Designing a minibinder against the bacterial protein NusB

The target is NusB, a bacterial transcription antitermination protein. The site poses a mixed chemical problem: tyrosines and a few greasy side chains lie among acids, bases and polar groups, so a binder must cover greasy surface while giving the charges suitable partners. Everything here, structures and outcomes alike, is computed, not measured.

Target sequence: MSGSSRHLARRAAIQALYQWEMTQQPRLEIEKYFLADDRLKKTDNAYFQELIREIPRLVEDIDSSLLPYIDRDIALIDPIEKAVLRLAAYELIHHAEIPYRVVLNEAIELSRTYGSDNGYRFVNGILDKMGAEVRSIEAAANQ

The binder is a small helical protein, and two of its helices face the target.

Starting binder sequence: SDSEELRAYRKELFELILKKFEKALEANAKIDDDEEKKELLEKLAKRLRRTLFMLFDFDEDDDDDVKEVLRVVREFFKRYR

Backbone model:
Amino acid sequence: MSGSSRHLARRAAIQALYQWEMTQQPRLEIEKYFLADDRLKKTDNAYFQELIREIPRLVEDIDSSLLPYIDRDIALIDPIEKAVLRLAAYELIHHAEIPYRVVLNEAIELSRTYGSDNGYRFVNGILDKMGAEVRSIEAAANQ
Amino acid sequence: SDSEELRAYRKELFELILKKFEKALEANAKIDDDEEKKELLEKLAKRLRRTLFMLFDFDEDDDDDVKEVLRVVREFFKRYR
Repeated sequence: MSGSSRHLARRAAIQALYQWEMTQQPRLEIEKYFLADDRLKKTDNAYFQELIREIPRLVEDIDSSLLPYIDRDIALIDPIEKAVLRLAAYELIHHAEIPYRVVLNEAIELSRTYGSDNGYRFVNGILDKMGAEVRSIEAAANQ
Repeated sequence: SDSEELRAYRKELFELILKKFEKALEANAKIDDDEEKKELLEKLAKRLRRTLFMLFDFDEDDDDDVKEVLRVVREFFKRYR
């Protein structure tokens, strides 16, 4: 269960986080039905469950960490780009074992898959700045 | 069965999502500027289409799924053209 199963877990998490924001359903209910869905058969289910549980629990802290790098009102951000930003910020902060470039590349791909046209540029700009701060030692070593 | 329960859940989710878009359309009806109103309708139609592909098991590369999604979007916005 390597990079591709984690990629699938991130894709499922974006879908679930978007549903959570759109519907305000309890996250455990959303999780239950996502796990029952055949779409998740090859997914890293443990990582999916972590993402859908931890990101909503930490959402205020995650959003606060993103805020210095956002040049517009958070309420105006498309819900899909917001979900991608939250997932990527969570990984930058809480998953130091995931390389900075992997976090950014995955976020860009998720935004291209689900987001608005050109939304990936917005996501990339924010995460590039945040990653440089949060992962400063790793970013310096890659110079 | 689990399959019947999942199907019922997805139907309820679909109806909940459509109610969210109905509220956005009600707000759109209050906009005075015709061009702004038209732009919002186009934005909402694109968002609903994307939501259907993202939250419901439709494949953007499957022509039949694309046709079905476009039919659903067209029928939903029929009253608001």

In the starting model, helix 1 of the binder runs Glu5, Leu6, Tyr9, Arg10, Leu13, Leu16 and Phe21 along the target, from Lys32, Tyr33 and Asp37 to Gln19, Met22 and Gln25. Helix 2 brings Arg47, Arg50, Thr51, Met54 and Leu55 to the target's Gln15, Tyr18, Asp78, Ile80 and Tyr114. Each mutant below is compared with the best design so far, which at first is this one.

The first mutant has two helix 1 substitutions, glutamate in place of Tyr9 and valine in place of Leu16. Here is the call for the pair: predicted binding is down, and the starting design stands. Tyr9 hydrogen-bonds to the target's Gln19 and lies against Glu29 and Tyr33; Glu9 keeps only Tyr33. Residue 16 trades Gln25 for Thr23, and the binder's Glu5 loses its contacts with Tyr33. Glutamate has no aromatic ring and adds negative charge near Glu29, a likely drawback, though the pair hides each share.

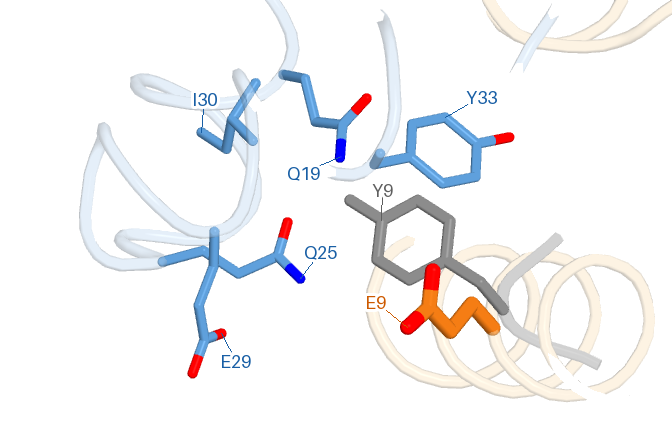
Glutamate in place of Tyr9, with the old side chain gray, the new one orange and the target's residues, including Gln19, Glu29 and Tyr33, blue. These views use one predicted model apiece and draw its polar contacts as dashes; the description keeps to bonds found in a majority of the models.

Next comes lysine in place of Arg10, in helix 1. Per the model, binding relative to the best design so far moves neither up nor down, so nothing is carried forward. Arg10 forms a salt bridge with the target's Asp37, close to the like charge of Arg39, and Lys10 keeps the salt bridge. Probably either positive side chain can satisfy Asp37.

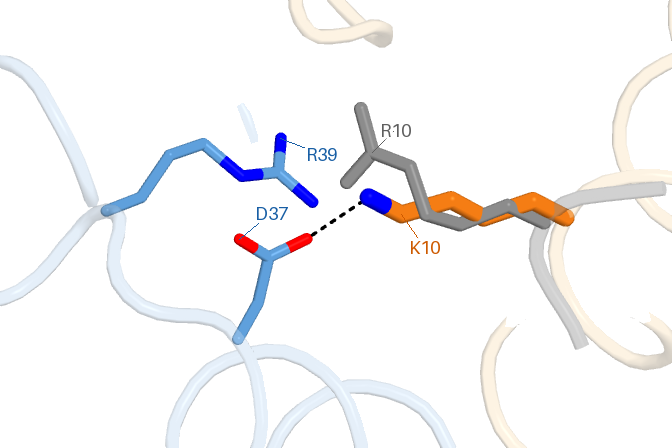
Lysine in place of Arg10, shown with the target's Asp37 and Arg39.

Another mutant puts proline in place of Arg50 and glutamate in place of Met54, both in helix 2. This variant shows much poorer predicted binding and is dropped. Arg50 had a salt bridge with the target's Asp78 and contact with Ile80; Met54 lay against Gln15, Tyr18, Ile80 and Tyr114, with a backbone hydrogen bond to Gln15. The model places neither new residue reliably, so new contacts can't be read. Proline disrupts helices and glutamate brings charge to a largely greasy, aromatic patch; either could be to blame.

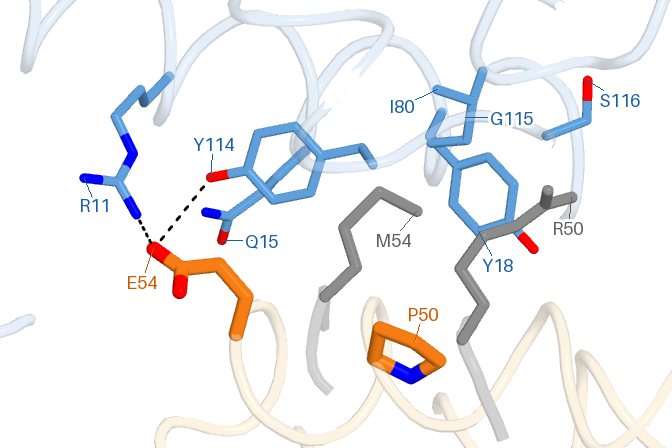
Proline in place of Arg50 and glutamate in place of Met54, near the target's Gln15, Tyr18, Ile80 and Tyr114.

The next substitution is methionine in place of Arg47, in helix 2. Once it is introduced, the binder becomes neither a tighter nor a weaker binder, by prediction, and the starting design remains the reference. Arg47's salt bridge with the target's Asp78 gives way to contact between Met47 and Pro79. The greasy contact may roughly repay the lost charge pair.

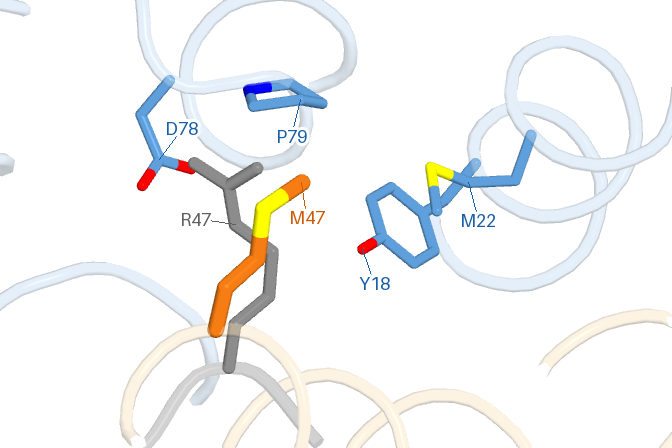
Methionine in place of Arg47, beside the target's Asp78 and Pro79.

Then come tryptophan in place of Met54, in helix 2, and methionine in place of Phe56, in the loop beyond it. The pair vs. the best design so far: weaker, the model predicts, so it is not kept. Trp54 covers everything Met54 did and adds the target's Ile14, but the backbone hydrogen bond to Gln15 is gone. Phe56 only brushed Arg39, and Met56 has no steady contact. Tryptophan's bulk may fit poorly here, but the contacts don't settle it, or separate the two changes.

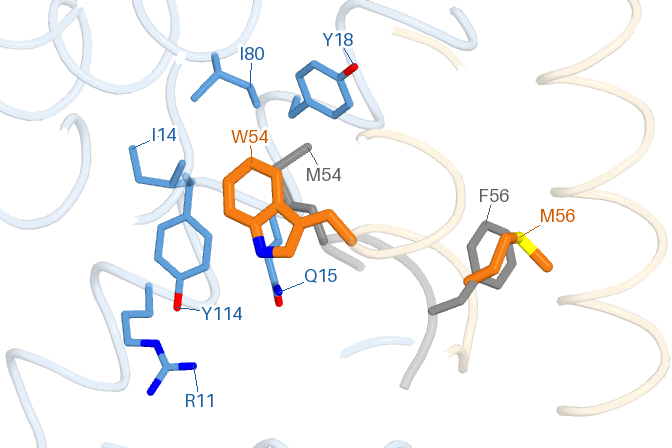
Tryptophan in place of Met54 and methionine in place of Phe56, with the target's Ile14, Gln15, Tyr18, Ile80 and Tyr114.

Position 10 returns with tyrosine in place of Arg10. Predicted binding to the target under this substitution is preserved, and the best design so far is unchanged. The salt bridge with the target's Asp37 is replaced by hydrogen bonds to Asp37 and Arg39, while the binder's Leu6 loses its contact with Tyr33. Tyrosine's polar hydroxyl plausibly makes up for the missing charge.

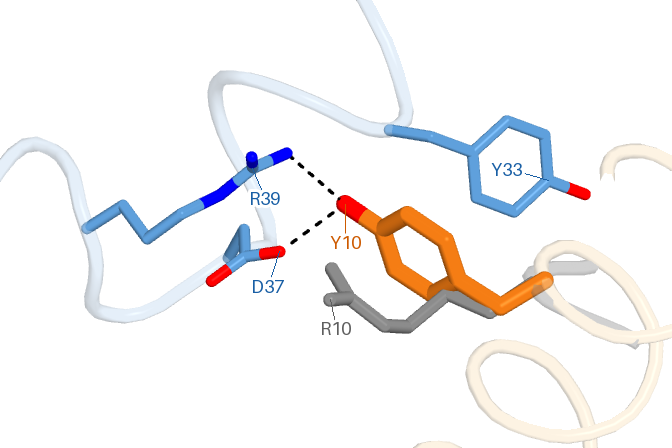
Tyrosine in place of Arg10, near the target's Tyr33, Asp37 and Arg39.

Lysine in place of Leu55 is a single substitution in helix 2. Here is the call: binding is predicted to go down, and the change is discarded. Leu55 lies against the target's Gln15, Tyr18 and Gln19. Lys55 still covers the first two and hydrogen-bonds to Gln19, so the local contacts don't explain the loss. One possibility is the cost of placing a charged group where a greasy one sat.

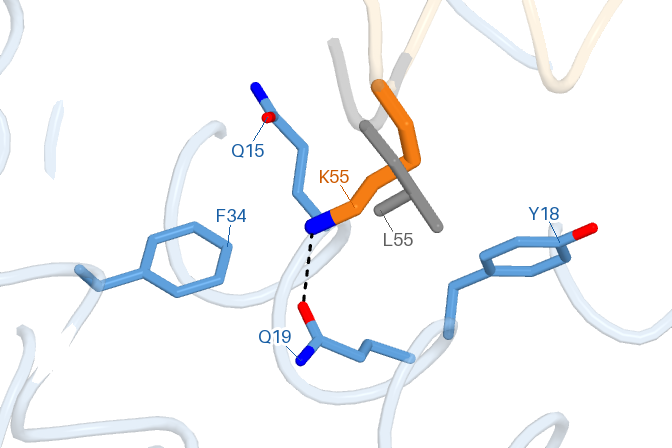
Lysine in place of Leu55, near the target's Gln15, Tyr18 and Gln19.

Two helix 1 substitutions follow, methionine in place of Glu5 and isoleucine in place of Tyr9. Per the model, binding moves downward, and the pair goes no further. Glu5 gives up its salt bridge with the target's Lys32 and its hydrogen bond to Tyr33; Met5 only grazes Ala36. Ile9 still meets Tyr33 but loses Gln19 and Glu29. Neither greasy side chain can replace the lost polar interactions, a likely reason, though the two effects can't be separated.

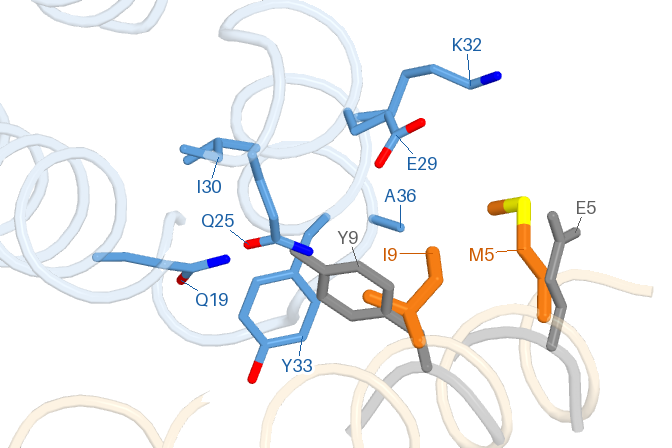
Methionine in place of Glu5 and isoleucine in place of Tyr9, with the target's Gln19, Glu29, Lys32 and Tyr33.

The next mutant has lysine in place of Arg47 and lysine in place of Met54, both in helix 2. The variant shows far poorer predicted binding, and the starting design stays in place. The model again gives no trustworthy position for either residue, so the former contacts with the target's Asp78 and around Tyr18 can't be compared with new ones. Lysine preserves the charge at 47 but introduces one at 54, which makes 54 the likelier culprit, not a proven one.

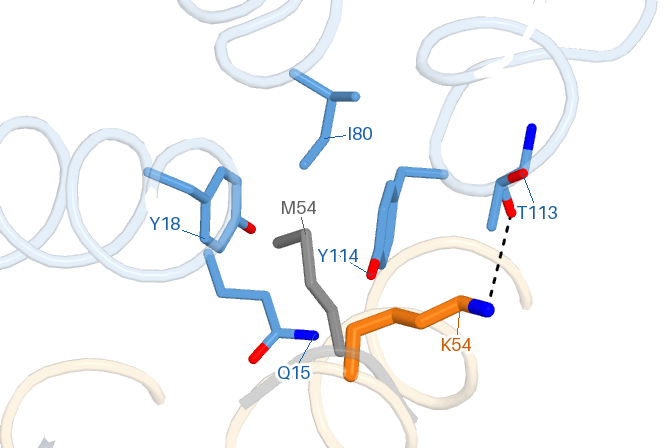
Lysine in place of Met54, near the target's Gln15, Tyr18, Ile80 and Tyr114.

Leucine in place of Arg47 is the next substitution. Once it is introduced, the binder becomes a tighter binder, by prediction, and this mutant is now the best design so far. The salt bridge with the target's Asp78 is lost, and Leu47 instead lies against Pro79 and Ile80. Arg50 also gains contact with Ser116, while Met54 loses its backbone hydrogen bond to Gln15. A greasy side chain probably suits this greasy pair, and Leu47 reaches more of it than Met47 did.

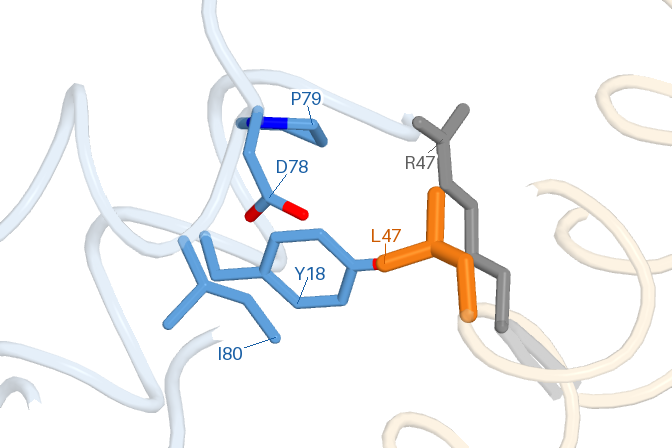
Leucine in place of Arg47, beside the target's Asp78, Pro79 and Ile80.

On this new background, isoleucine replaces both Leu16 in helix 1 and Met54 in helix 2. The pair vs. the best design so far: weaker, in the model's estimate, and it is set aside. Ile16 keeps the target's Thr23 but loses Gln25. Ile54 retains all of Met54's contacts and regains the backbone hydrogen bond to Gln15, yet Leu47 and Arg50 both lose Ile80. Since isoleucine is greasy too, shape seems a likelier problem than polarity.

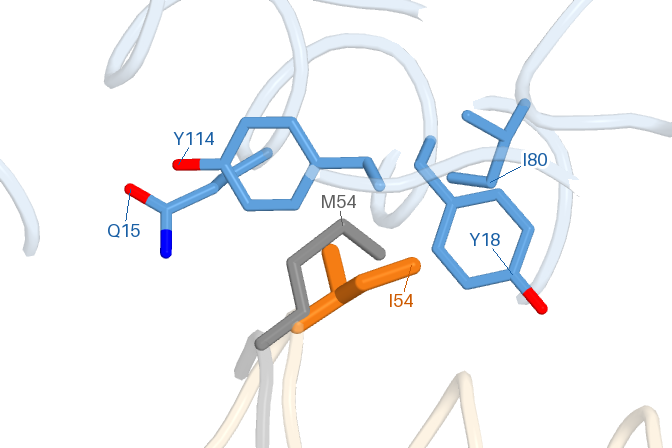
Isoleucine in place of Met54, with the target's Gln15, Tyr18, Ile80 and Tyr114.

Another pair puts valine in place of Leu16 and isoleucine in place of Leu47. Predicted binding to the target is impaired, so Leu16 and Leu47 stay. Val16 keeps the target's Thr23 but not Gln25. Ile47 loses Pro79 and Ile80, with only a slight touch on Tyr18. Both branched side chains apparently reach less of the surface, but their shares of the loss are unknown.

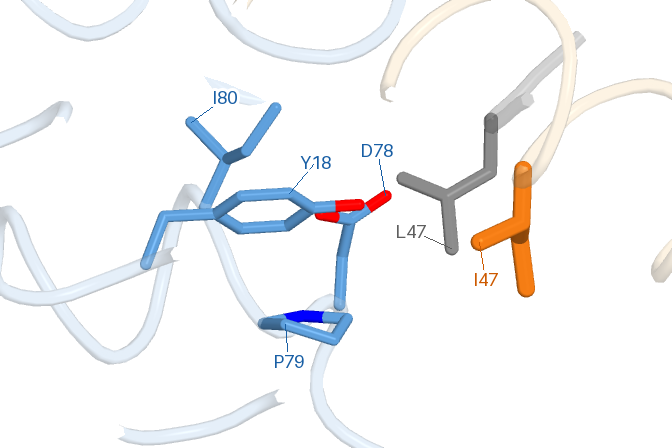
Isoleucine in place of Leu47, near the target's Tyr18, Pro79 and Ile80.

Serine in place of Thr51, in helix 2, is paired with glutamate in place of Asp57, in the loop. Here is the call: predicted binding is flat, and neither change is adopted. Ser51 keeps both the hydrogen bond to the target's Tyr18 and the contact with its side chain, presumably because serine retains threonine's hydroxyl. Glu57 sits near the like charge of Asp37, with no visible net cost.

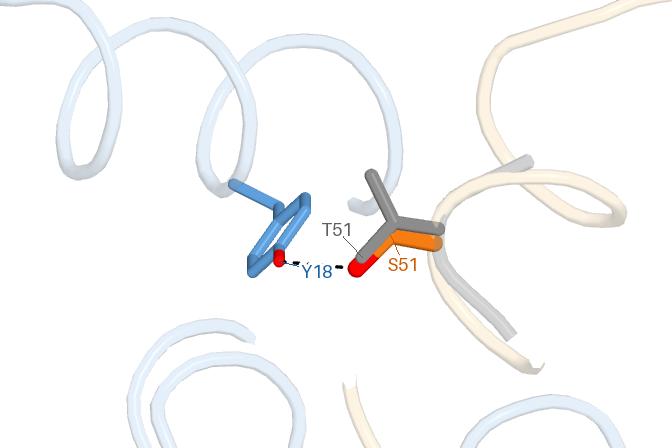
Serine in place of Thr51, beside the target's Tyr18.

A single helix 1 substitution, isoleucine in place of Leu6, follows. Per the model, binding stays level with the best design so far, which is kept. Leu6 lies against the target's Tyr33, whereas Ile6 makes only light contact with Tyr33 and Asp37. The neighboring Glu5 also loses its salt bridge with Lys32 and its contacts with Tyr33. Such losses might be expected to cost something, and the contacts don't show why they don't.

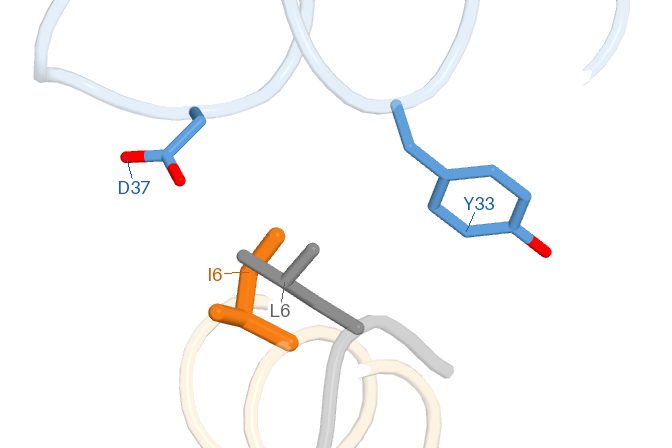
Isoleucine in place of Leu6, near the target's Tyr33 and Asp37.

The next mutant combines isoleucine in place of Leu13, in helix 1, with lysine in place of Leu40, in helix 2. The variant shows better predicted binding and becomes the best design so far. Leu13 touched only the target's Gln19; Ile13 also reaches Thr23 and Gln25. Residue 40 has no steady target contact before or after. The broader reach of Ile13 may help, but the pair leaves Lys40's contribution open.

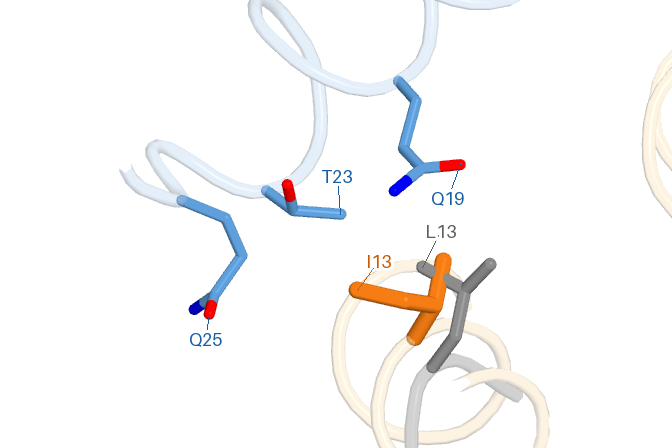
Isoleucine in place of Leu13, with the target's Gln19, Thr23 and Gln25.

Finally, leucine in place of Met54 is tested alone in helix 2. Once it is introduced, the binder becomes a weaker binder, by prediction, and Met54 is retained. Leu54 keeps Met54's contacts with the target's Gln15, Tyr18, Ile80 and Tyr114 and adds a backbone hydrogen bond to Gln15. Elsewhere, Ile13 loses Thr23 and Leu47 loses Tyr18. Leucine is similarly greasy, so a difference in shape may disturb these neighbors.

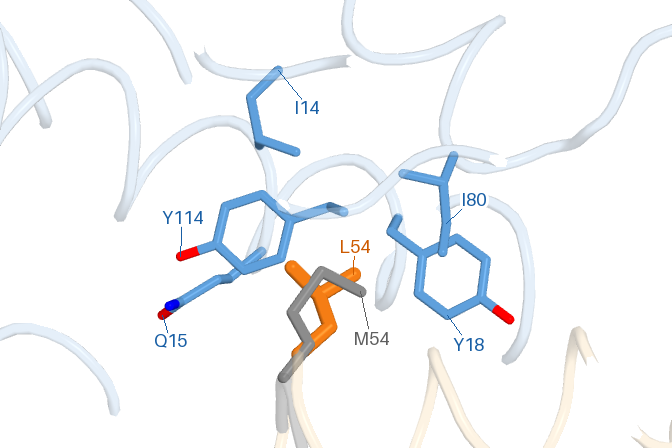
Leucine in place of Met54, near the target's Ile14, Gln15, Tyr18, Ile80 and Tyr114.

The overall best is therefore the mutant with Ile13, Lys40 and Leu47, predicted to bind far better than the starting design.

Final binder sequence: SDSEELRAYRKEIFELILKKFEKALEANAKIDDDEEKKEKLEKLAKLLRRTLFMLFDFDEDDDDDVKEVLRVVREFFKRYR

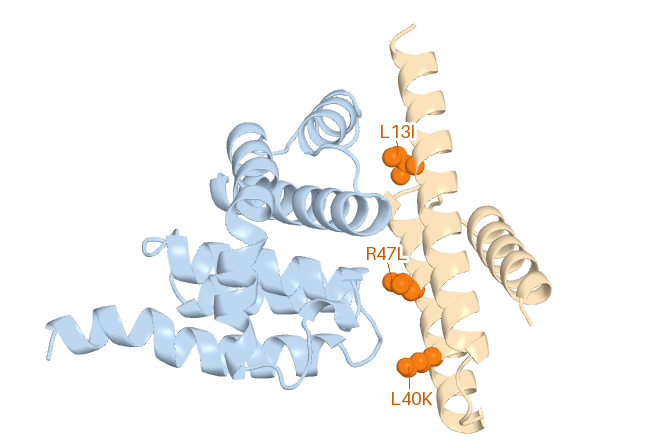
The whole final complex, with the target pale blue, the binder pale orange and the side chains that differ from the start as orange spheres.

What the predictions favor is a greasy core on helix 2 with polar contacts around it. Position 54 wants methionine, set among the target's Gln15, Tyr18, Ile80 and Tyr114: every replacement fared worse, though only leucine was tested alone. Position 47 wants leucine against Pro79 and Ile80; methionine merely matched the original arginine, and isoleucine appeared only in a losing pair. Position 55 should stay greasy, since lysine alone did worse. Arg50 offers a salt bridge to Asp78, and position 51 needs a small hydroxyl side chain for Tyr18.

On helix 1, tyrosine looks best at position 9, facing Gln19 and Tyr33, and leucine at 16, near Thr23 and Gln25, although their alternatives were tried only in pairs. Isoleucine at 13 is promising with the same caveat. Position 10 is tolerant: arginine, lysine and tyrosine all find a polar partner in Asp37. Glu5 can pair with Lys32, but how much that matters is unclear. Above all, the predictions advise against putting charge at position 54 or proline within helix 2, with the reminder that these changes were never tested alone.